# Mutating a nanobody against an anti-sigma factor antagonist

The site on this target, an anti-sigma factor antagonist from the Terrabacteria group, is a largely helical surface where leucine, valine and methionine lie among polar and charged residues. The chemical problem is to cover the nonpolar side chains without leaving nearby polar groups buried and unpaired.

Target sequence: MNSSIRVIEPSGLFDSTQAPKFCHDIEQLLNNKVVTIVVDFKDVTFMDSSGLGALVQSLKITRATGVKLLLCSFNDQLKMLFELTGMDQVFEIFSGREELEQKIDPFSPNSD

Starting nanobody: EVQLVESGGGLVQAGGSLRLSCVASGIEMYSNAIAWYRQPPGNERDWVATIILFFTVYADSVKGRFTVSRDNAKNTLYLQMNSLEPEDTATYYCWDAFLDIWGQGTLVTVSS

Computed backbone of the complex, before any changes:
């Protein structure tokens, strides 16, 4: 069962207008005993320094509670940003939901 | 106009220490993602460390030896380099990740 895995799907500009709500959502999920939080960036077009800061804050909080924070579906801008800042060495990043789900549950026979 | 200016480079013996400075003008350094890079002679630029808000991350090759700090009142980022080795010889640059602005660099030479 994947009830211990939660997905957040931000969209558009992942920036200072979204960063506080994102951090709040992470904290609420942590209060609900999740094991893994997935952030799916498939609908995000751009991330600024406030957005990156929110992810870094979330990594600190999730590590402190033993919860995994997994990222996926970066566009080319996000891939370049993370590579050039070294954040790709800090976060677990997957190409998309399919790759990520195989990694976190390799023994799953697939959903029907 | 936004500018980043590195200083503090020089010749140092192996095992020694050196502190580099990156002074920013035209931006508030605290709100940006700023990285240190280095370019060894005849090689590509390599990522060294990044600071964003309160978070710092380091390349494996410098962890435990290099420390990034920031003085917001002086709008200055520091790179404290300890236990220097000849392999640390490079031109060191600071880079604003979101503005894509580089400083001119400061040369560090570590002699055996």
């Amino acid at each position: 069962m994947n009830s211990s895995i939660r997905v957040i799907e931000p969209s558009g500009l992942f920036d200072s207008t979204q960063a506080p709500k994102f951090c709040h959502d992470i904290e609420q999920l942590l209060n609900n005993k999740v094991v893994t939080i997935v952030v799916d960036f498939k609908d995000v077009t751009f991330m600024d320094s406030s957005g990156l800061g929110a992810l870094v804050q979330s990594l600190k909080i999730t590590r402190a509670t033993g919860v995994k924070l997994l990222l996926c579906s970066f566009n080319d801008q996000l891939k370049m940003l993370f590579e050039l800042t070294g954040m790709d060495q800090v976060f677990e990043i997957f190409s998309g939901r399919e790759e990520l789900e195989q990694k976190i549950d390799p023994f799953s026979p697939n959903s029907d | 106009e936004v500018q980043l200016v590195e200083s503090g480079g020089g010749l140092v013996q192996a095992g020694g220490s050196l502190r580099l400075s990156c002074v920013a003008s035209g931006i508030e350094m605290y709100s940006n993602a700023i990285a240190w890079y280095r370019q060894p002679p005849g090689n590509e630029r390599d990522w060294v460390a990044t600071i964003i808000l309160f978070f710092t991350v380091y390349a494996d090759s410098v962890k435990g030896r290099f420390t990034v700090s920031r003085d917001n009142a002086k709008n200055t980022l520091y790179l404290q380099m300890n236990s220097l080795e000849p392999e640390d010889t490079a031109t060191y640059y600071c880079w604003d990740a979101f503005l894509d602005i580089w400083g001119q660099g400061t040369l560090v030479t570590v002699s055996s």

Residues are numbered sequentially along each chain, not by an antibody scheme. All structures and binding effects here come from computation, and none has been measured.

Mutations are always in the binder. Each design is compared with the template, the best design so far, which is initially the starting nanobody. Its CDR2 region lies over target Val56 and Met87, CDR3 meets target Leu81 and Leu84, and framework Tyr37 and Trp47 hydrogen-bond to the backbone of target Leu84 and Thr85, respectively.

1. Serine 31 to aspartate, phenylalanine 54 to serine and phenylalanine 55 to lysine. Binder Ser31 makes a backbone hydrogen bond to target Ser49, Phe54 rests on target Gln57, and Phe55 covers target Val56 and Met87. Predicted affinity decreases sharply. No reliable pose emerges, possibly because polar groups replace the rings that covered the site.

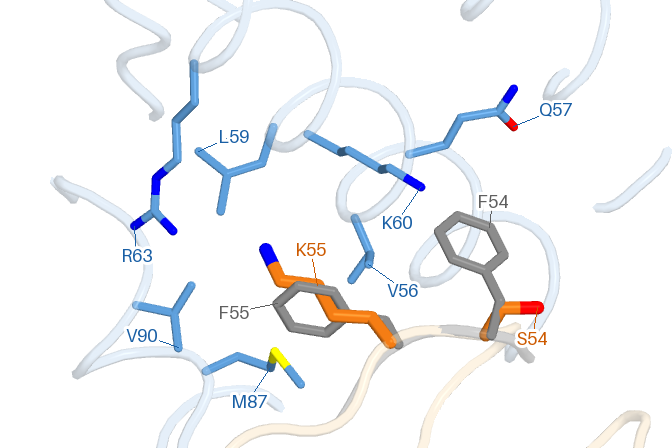
Phenylalanine 55 to lysine and phenylalanine 54 to serine, overlaid on the template pose near target Val56, Gln57 and Met87, with old side chains gray, new ones orange and target residues blue. Only one of the repeated predictions is pictured each time, with dashes for its possible hydrogen bonds; the discussion ignores those that don't recur across predictions.

2. Alanine 33 to proline and isoleucine 52 to leucine. Binder Ala33 grazes target Ser49, while Ile52 contacts target Ser49, Leu52 and Gly53. The design ranks lower. The proline meets target Thr85, and the new leucine lies against target Leu52, Val56 and Met87. These reasonable contacts do not explain the loss, though proline may strain the backbone.

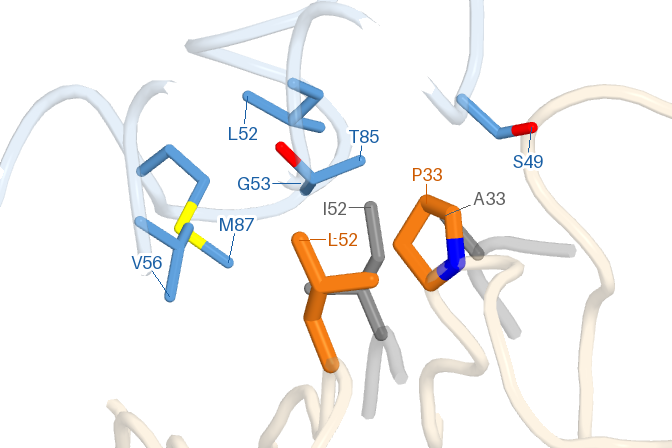
Isoleucine 52 to leucine and alanine 33 to proline, with target Leu52, Val56, Thr85 and Met87.

3. Tyrosine 30 to alanine and valine 57 to alanine. Binder Tyr30 has no persistent contact, and Val57 sits against target Met87 and Val90. Predicted affinity increases, and this design becomes the template. Ala30 stays clear of the target and Ala57 only brushes Met87 and Val90, but binder Ile52 now reaches target Val56 and Met87. Less bulk may let CDR2 settle, although neither mutation is tested alone.

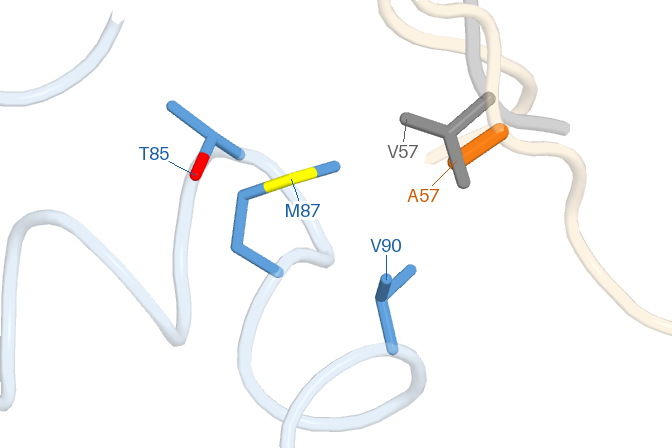
Valine 57 to alanine, with target Thr85, Met87 and Val90.

4. Phenylalanine 55 to alanine and alanine 57 to valine. In this template, binder Phe55 spans target Val56, Leu59, Met87 and Val90, and Ala57 skims the latter pair. The design is predicted to bind much more weakly. Val57 regains its earlier contacts, but Ala55 reaches only target Val56, probably leaving much of the nonpolar patch uncovered.

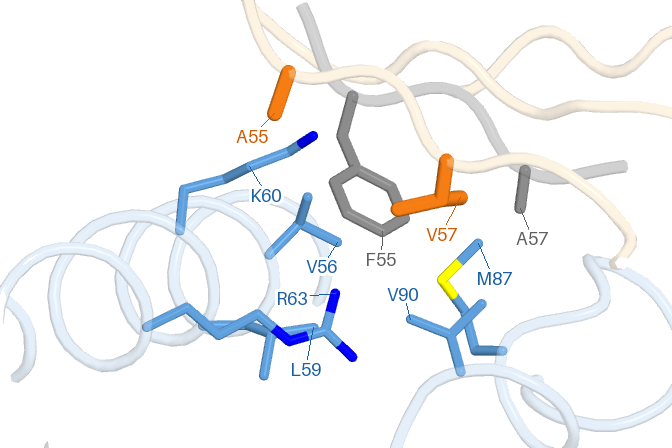
Phenylalanine 55 to alanine and alanine 57 to valine, with target Val56, Leu59, Met87 and Val90.

5. Serine 31 to arginine and asparagine 32 to arginine. Binder Ser31 has its backbone hydrogen bond to target Ser49, which Asn32 lightly touches. The pair is computed to be strongly unfavorable. The complex has no dependable pose, so it is only a guess that adjacent long, positive side chains crowd this edge.

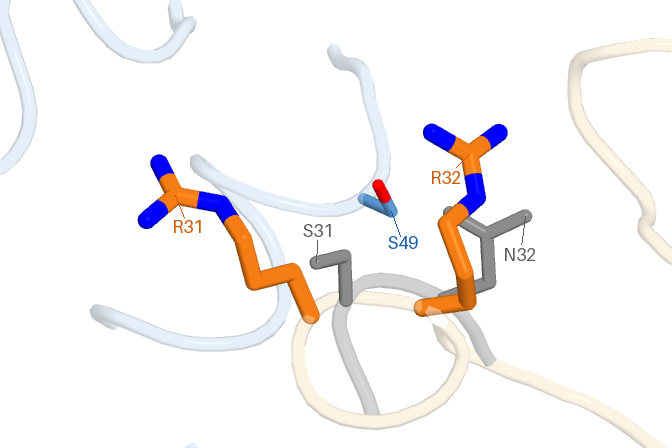
Serine 31 and asparagine 32, each mutated to arginine, beside target Ser49.

6. Isoleucine 52 to valine, phenylalanine 54 to tryptophan and phenylalanine 55 to leucine. Binder Ile52 contacts target Leu52, Val56 and Met87, Phe54 has no lasting contact in this template, and Phe55 covers target Val56, Leu59, Met87 and Val90. The mutations are predicted to stabilize the complex, and all pass into the new template. Val52 keeps the isoleucine's partners, and Leu55 holds target Val56, Met87 and Val90. Trp54 lies along target Val56, Leu59 and Lys60 and hydrogen-bonds to the Val56 backbone, something a phenyl ring cannot do. Binder Leu53 also gains target Val56, while Trp47 loses its hydrogen bond. The indole plausibly helps, but the credit belongs to the set.

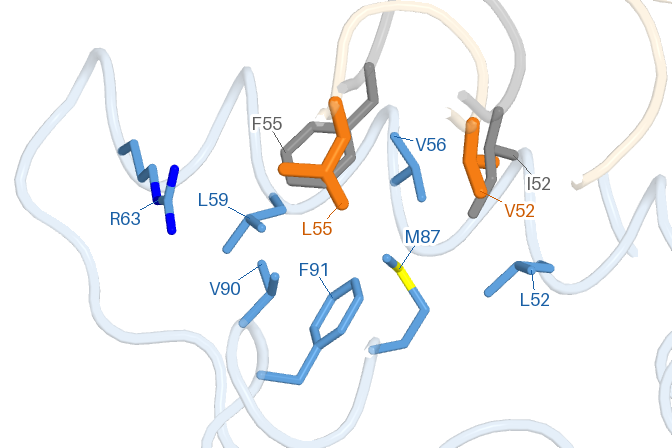
Phenylalanine 55 to leucine and isoleucine 52 to valine, with target Leu52, Val56, Met87 and Val90.

7. Serine 31 to valine, asparagine 32 to serine and valine 52 to alanine. Binder Ser31 and Asn32 now only graze target Ser49, whereas Val52 presses on target Leu52, Val56 and Met87. The design ranks far lower. Val31 remains marginal, Ser32 loses contact, and Ala52 scarcely reaches target Leu52 and Val56. Binder Leu55 picks up target Phe91, but a gap at position 52 may outweigh that.

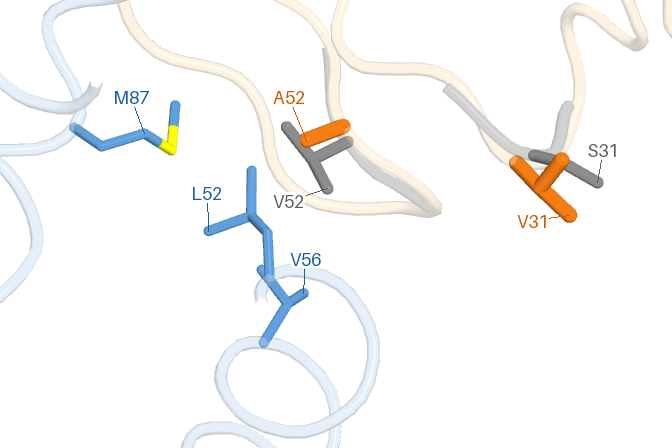
Valine 52 to alanine and serine 31 to valine, with target Leu52, Val56 and Met87.

8. Serine 31 to phenylalanine, leucine 55 to serine and tyrosine 58 to arginine. Binder Ser31 and Tyr58 skim target Ser49 and Gln89, respectively, and Leu55 covers target Val56, Met87 and Val90. Predicted affinity decreases steeply. No pose is trustworthy; a small hydroxyl is likely a poor substitute for leucine here, though the other mutations may contribute.

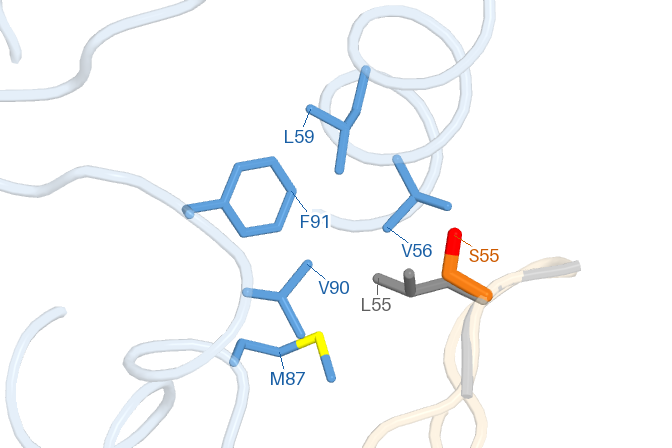
Leucine 55 to serine, overlaid on the template pose near target Val56, Met87 and Val90.

9. Leucine 55 to arginine, tyrosine 58 to lysine and phenylalanine 98 to leucine. Binder Leu55 occupies the patch around target Met87, Tyr58 brushes target Gln89, and Phe98 contacts target Asp48, Ser49, Leu52 and Leu81. The set is predicted to destabilize the complex greatly. The pose shifts: Arg55 touches target Val90 and hydrogen-bonds to its backbone, Lys58 makes a backbone hydrogen bond with target Gln89, and Leu98 moves to target Leu52, Gly53 and Val56. Binder Thr50 no longer packs against target Thr85 and Met87. The new hydrogen bonds apparently cannot repay the lost packing.

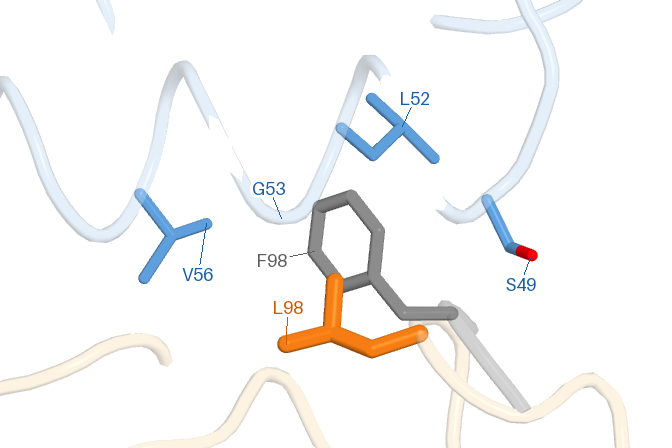
Phenylalanine 98 to leucine, with the template overlaid on the new pose near target Ser49, Leu52, Gly53 and Val56.

10. Leucine 55 to arginine, tyrosine 58 to phenylalanine and tryptophan 95 to methionine. Binder Leu55 contacts target Val56, Met87 and Val90, Tyr58 grazes target Gln89, and Trp95 rests on target Leu84. Binding is predicted to be far weaker. The pose again shifts, with Arg55 bonded to the target Val90 backbone, Phe58 making a backbone hydrogen bond with target Gln89, and Met95 out of steady contact. Arginine is common to both shifted designs, suggesting that its charge is unsuited to the nonpolar patch.

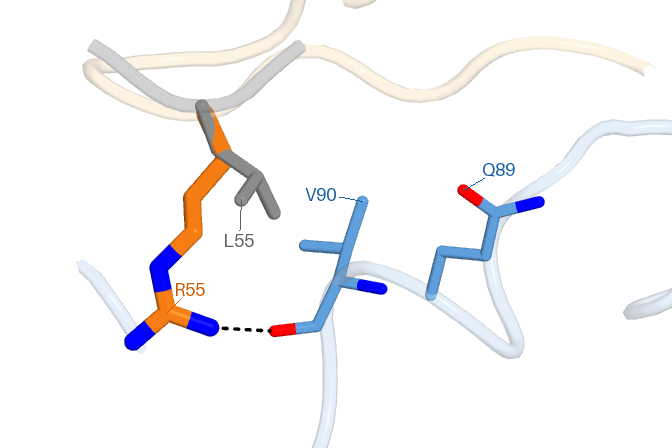
Leucine 55 to arginine, with the template overlaid on the new pose near target Gln89 and Val90.

11. Asparagine 32 to histidine, leucine 55 to isoleucine and alanine 97 to glycine. Binder Asn32 lightly touches target Ser49, Leu55 covers target Val56, Met87 and Val90, and Ala97 skims target Leu81 and Thr85. The combination is computed to be highly unfavorable. With no credible pose, contacts cannot explain why; isoleucine's branching or glycine's flexibility could each matter.

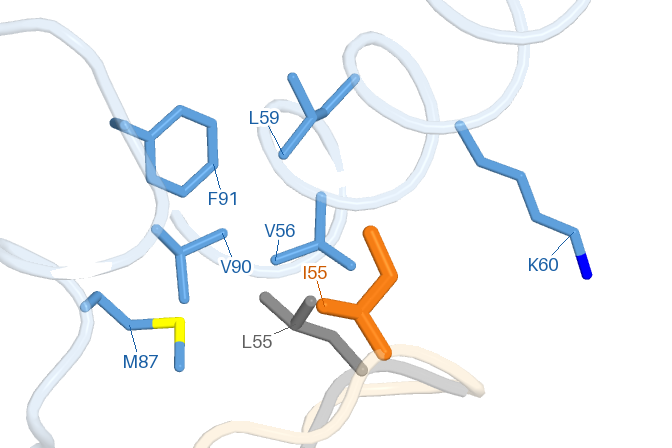
Leucine 55 to isoleucine, with target Val56, Met87 and Val90.

12. Leucine 55 to isoleucine, alanine 97 to valine and phenylalanine 98 to tyrosine. Binder Leu55 and Ala97 start with those same contacts, and Phe98 meets target Asp48, Ser49, Leu52 and Leu81. This design ranks much lower. Val97 contacts target Thr85, but Ile55 loses target Met87 and Tyr98 loses both target leucines. Binder Trp54 trades target Val56 and Leu59 for Gln57, giving up its hydrogen bond. Side-chain shape seems to matter even among similar residues.

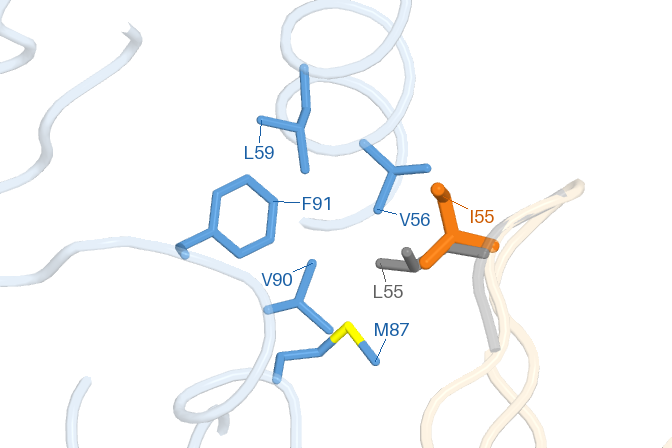
Leucine 55 to isoleucine, with target Val56, Leu59, Met87 and Val90.

13. Serine 31 to aspartate and alanine 33 to valine. Binder Ser31 brushes target Ser49, and Ala33 brushes target Leu52. Predicted affinity is essentially unchanged, and the template stays. Asp31 makes a backbone hydrogen bond to target Ser49, Val33 packs against target Leu52, and binder Trp47 recovers its hydrogen bond, all without evident benefit. Tolerance of aspartate here suggests that design 1 suffered mainly from its CDR2 mutations.

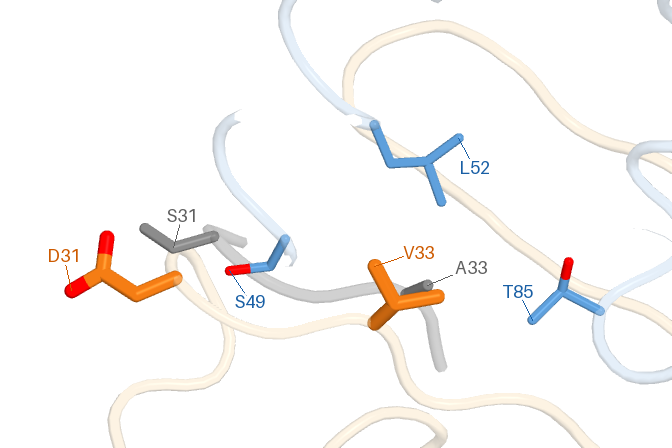
Alanine 33 to valine and serine 31 to aspartate, with target Ser49, Leu52 and Thr85.

14. Leucine 53 to lysine and alanine 97 to threonine. Binder Leu53 lies on target Gly53 and Val56, and Ala97 grazes target Leu81 and Thr85. A large decrease in affinity is predicted. Lys53 keeps only target Gly53, and Thr97 meets target Thr85. Binder Val52 loses target Met87 and Trp54 loses target Leu59, so either the charge or the added bulk may loosen CDR2.

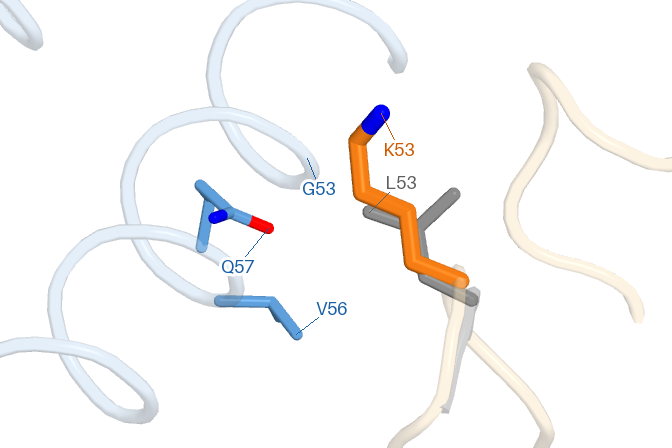
Leucine 53 to lysine, with target Gly53, Val56 and Gln57.

15. Glutamate 28 to isoleucine and asparagine 32 to histidine. Binder Glu28 has no regular contact, and Asn32 just reaches target Ser49. The design ranks about level with the template, which is retained. Neither new residue engages the target, and binder Val52 loses target Met87 at no apparent cost. Histidine therefore seems an unlikely main cause of the loss in design 11.

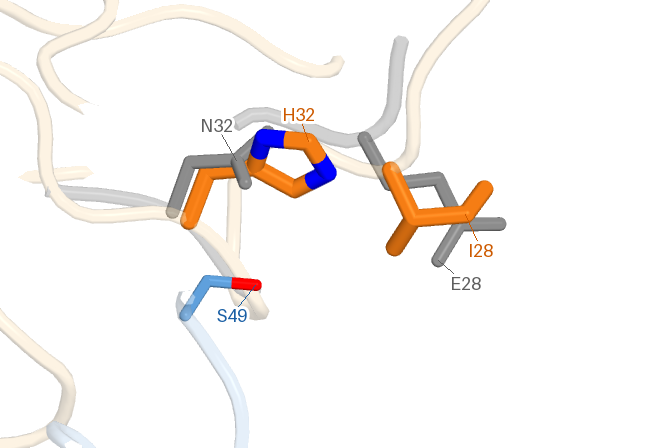
Asparagine 32 to histidine and glutamate 28 to isoleucine, with target Ser49.

16. Leucine 55 to alanine and alanine 57 to tryptophan. Binder Leu55 covers target Val56, Met87 and Val90, while Ala57 skims target Gly86, Met87 and Val90. The pair is predicted to destabilize the complex severely. Ala55 retains only target Val56, and Trp57 spreads across target Val56, Gly86, Met87 and Val90. Binder Thr50 loses target Met87, and Trp54 loses its hydrogen bond and target Leu59. Bulk at 57 apparently cannot replace packing from 55.

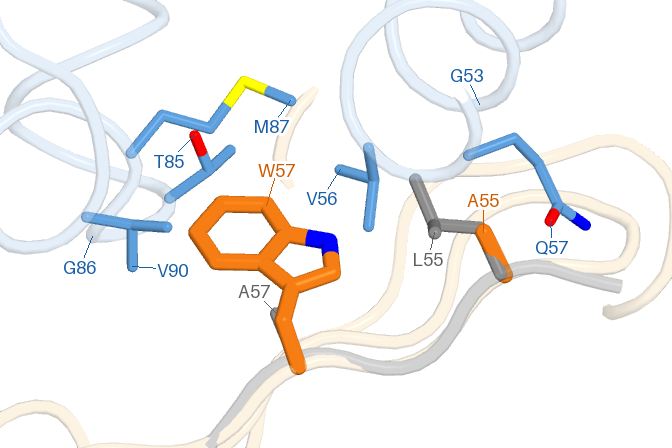
Alanine 57 to tryptophan and leucine 55 to alanine, with the template overlaid on the new pose near target Val56, Gly86, Met87 and Val90.

Design 6 is the best overall, ranking above the start with a confidently predicted interface. It carries Ala30, Val52, Trp54, Leu55 and Ala57.

Final nanobody: EVQLVESGGGLVQAGGSLRLSCVASGIEMASNAIAWYRQPPGNERDWVATIVLWLTAYADSVKGRFTVSRDNAKNTLYLQMNSLEPEDTATYYCWDAFLDIWGQGTLVTVSS

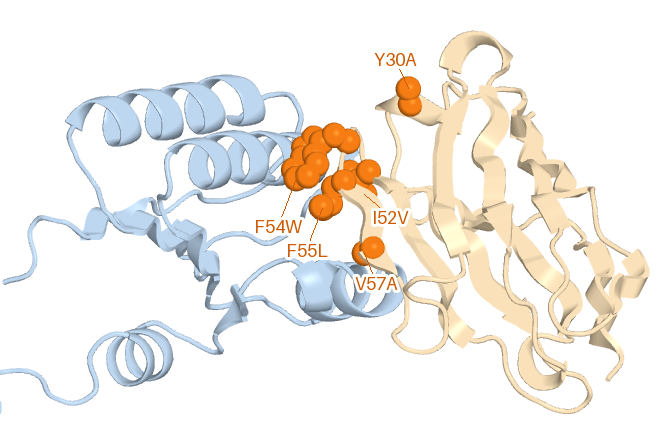
The final complex, with the target pale blue, the binder pale orange and side chains that differ from the start as orange spheres.

The predictions favor a closely fitted nonpolar CDR2 over target Leu52, Val56, Met87 and Val90: valine at binder position 52, leucine at 53 and 55, and a small residue at 57. They favor tryptophan at 54, where it can cover target Leu59 and Lys60 while hydrogen-bonding to the Val56 backbone. The best model also retains binder Tyr37 and Thr50, bonded to the backbone of target Leu84 and Thr85, and the aromatic packing of binder Trp47 near target Gly86, Trp95 on target Leu84, and Phe98 on target Leu52 and Leu81.

Because mutations come in groups, individual preferences remain inferences. The predictions disfavor designs with a tiny, polar, charged or beta-branched residue at binder position 55, alanine at 52, lysine at 53, paired arginines at 31 and 32, or replacements at 95, 97 or 98. Some CDR1 changes are tolerated, but in these models extra contacts or hydrogen bonds do not make up for disturbing the nonpolar center.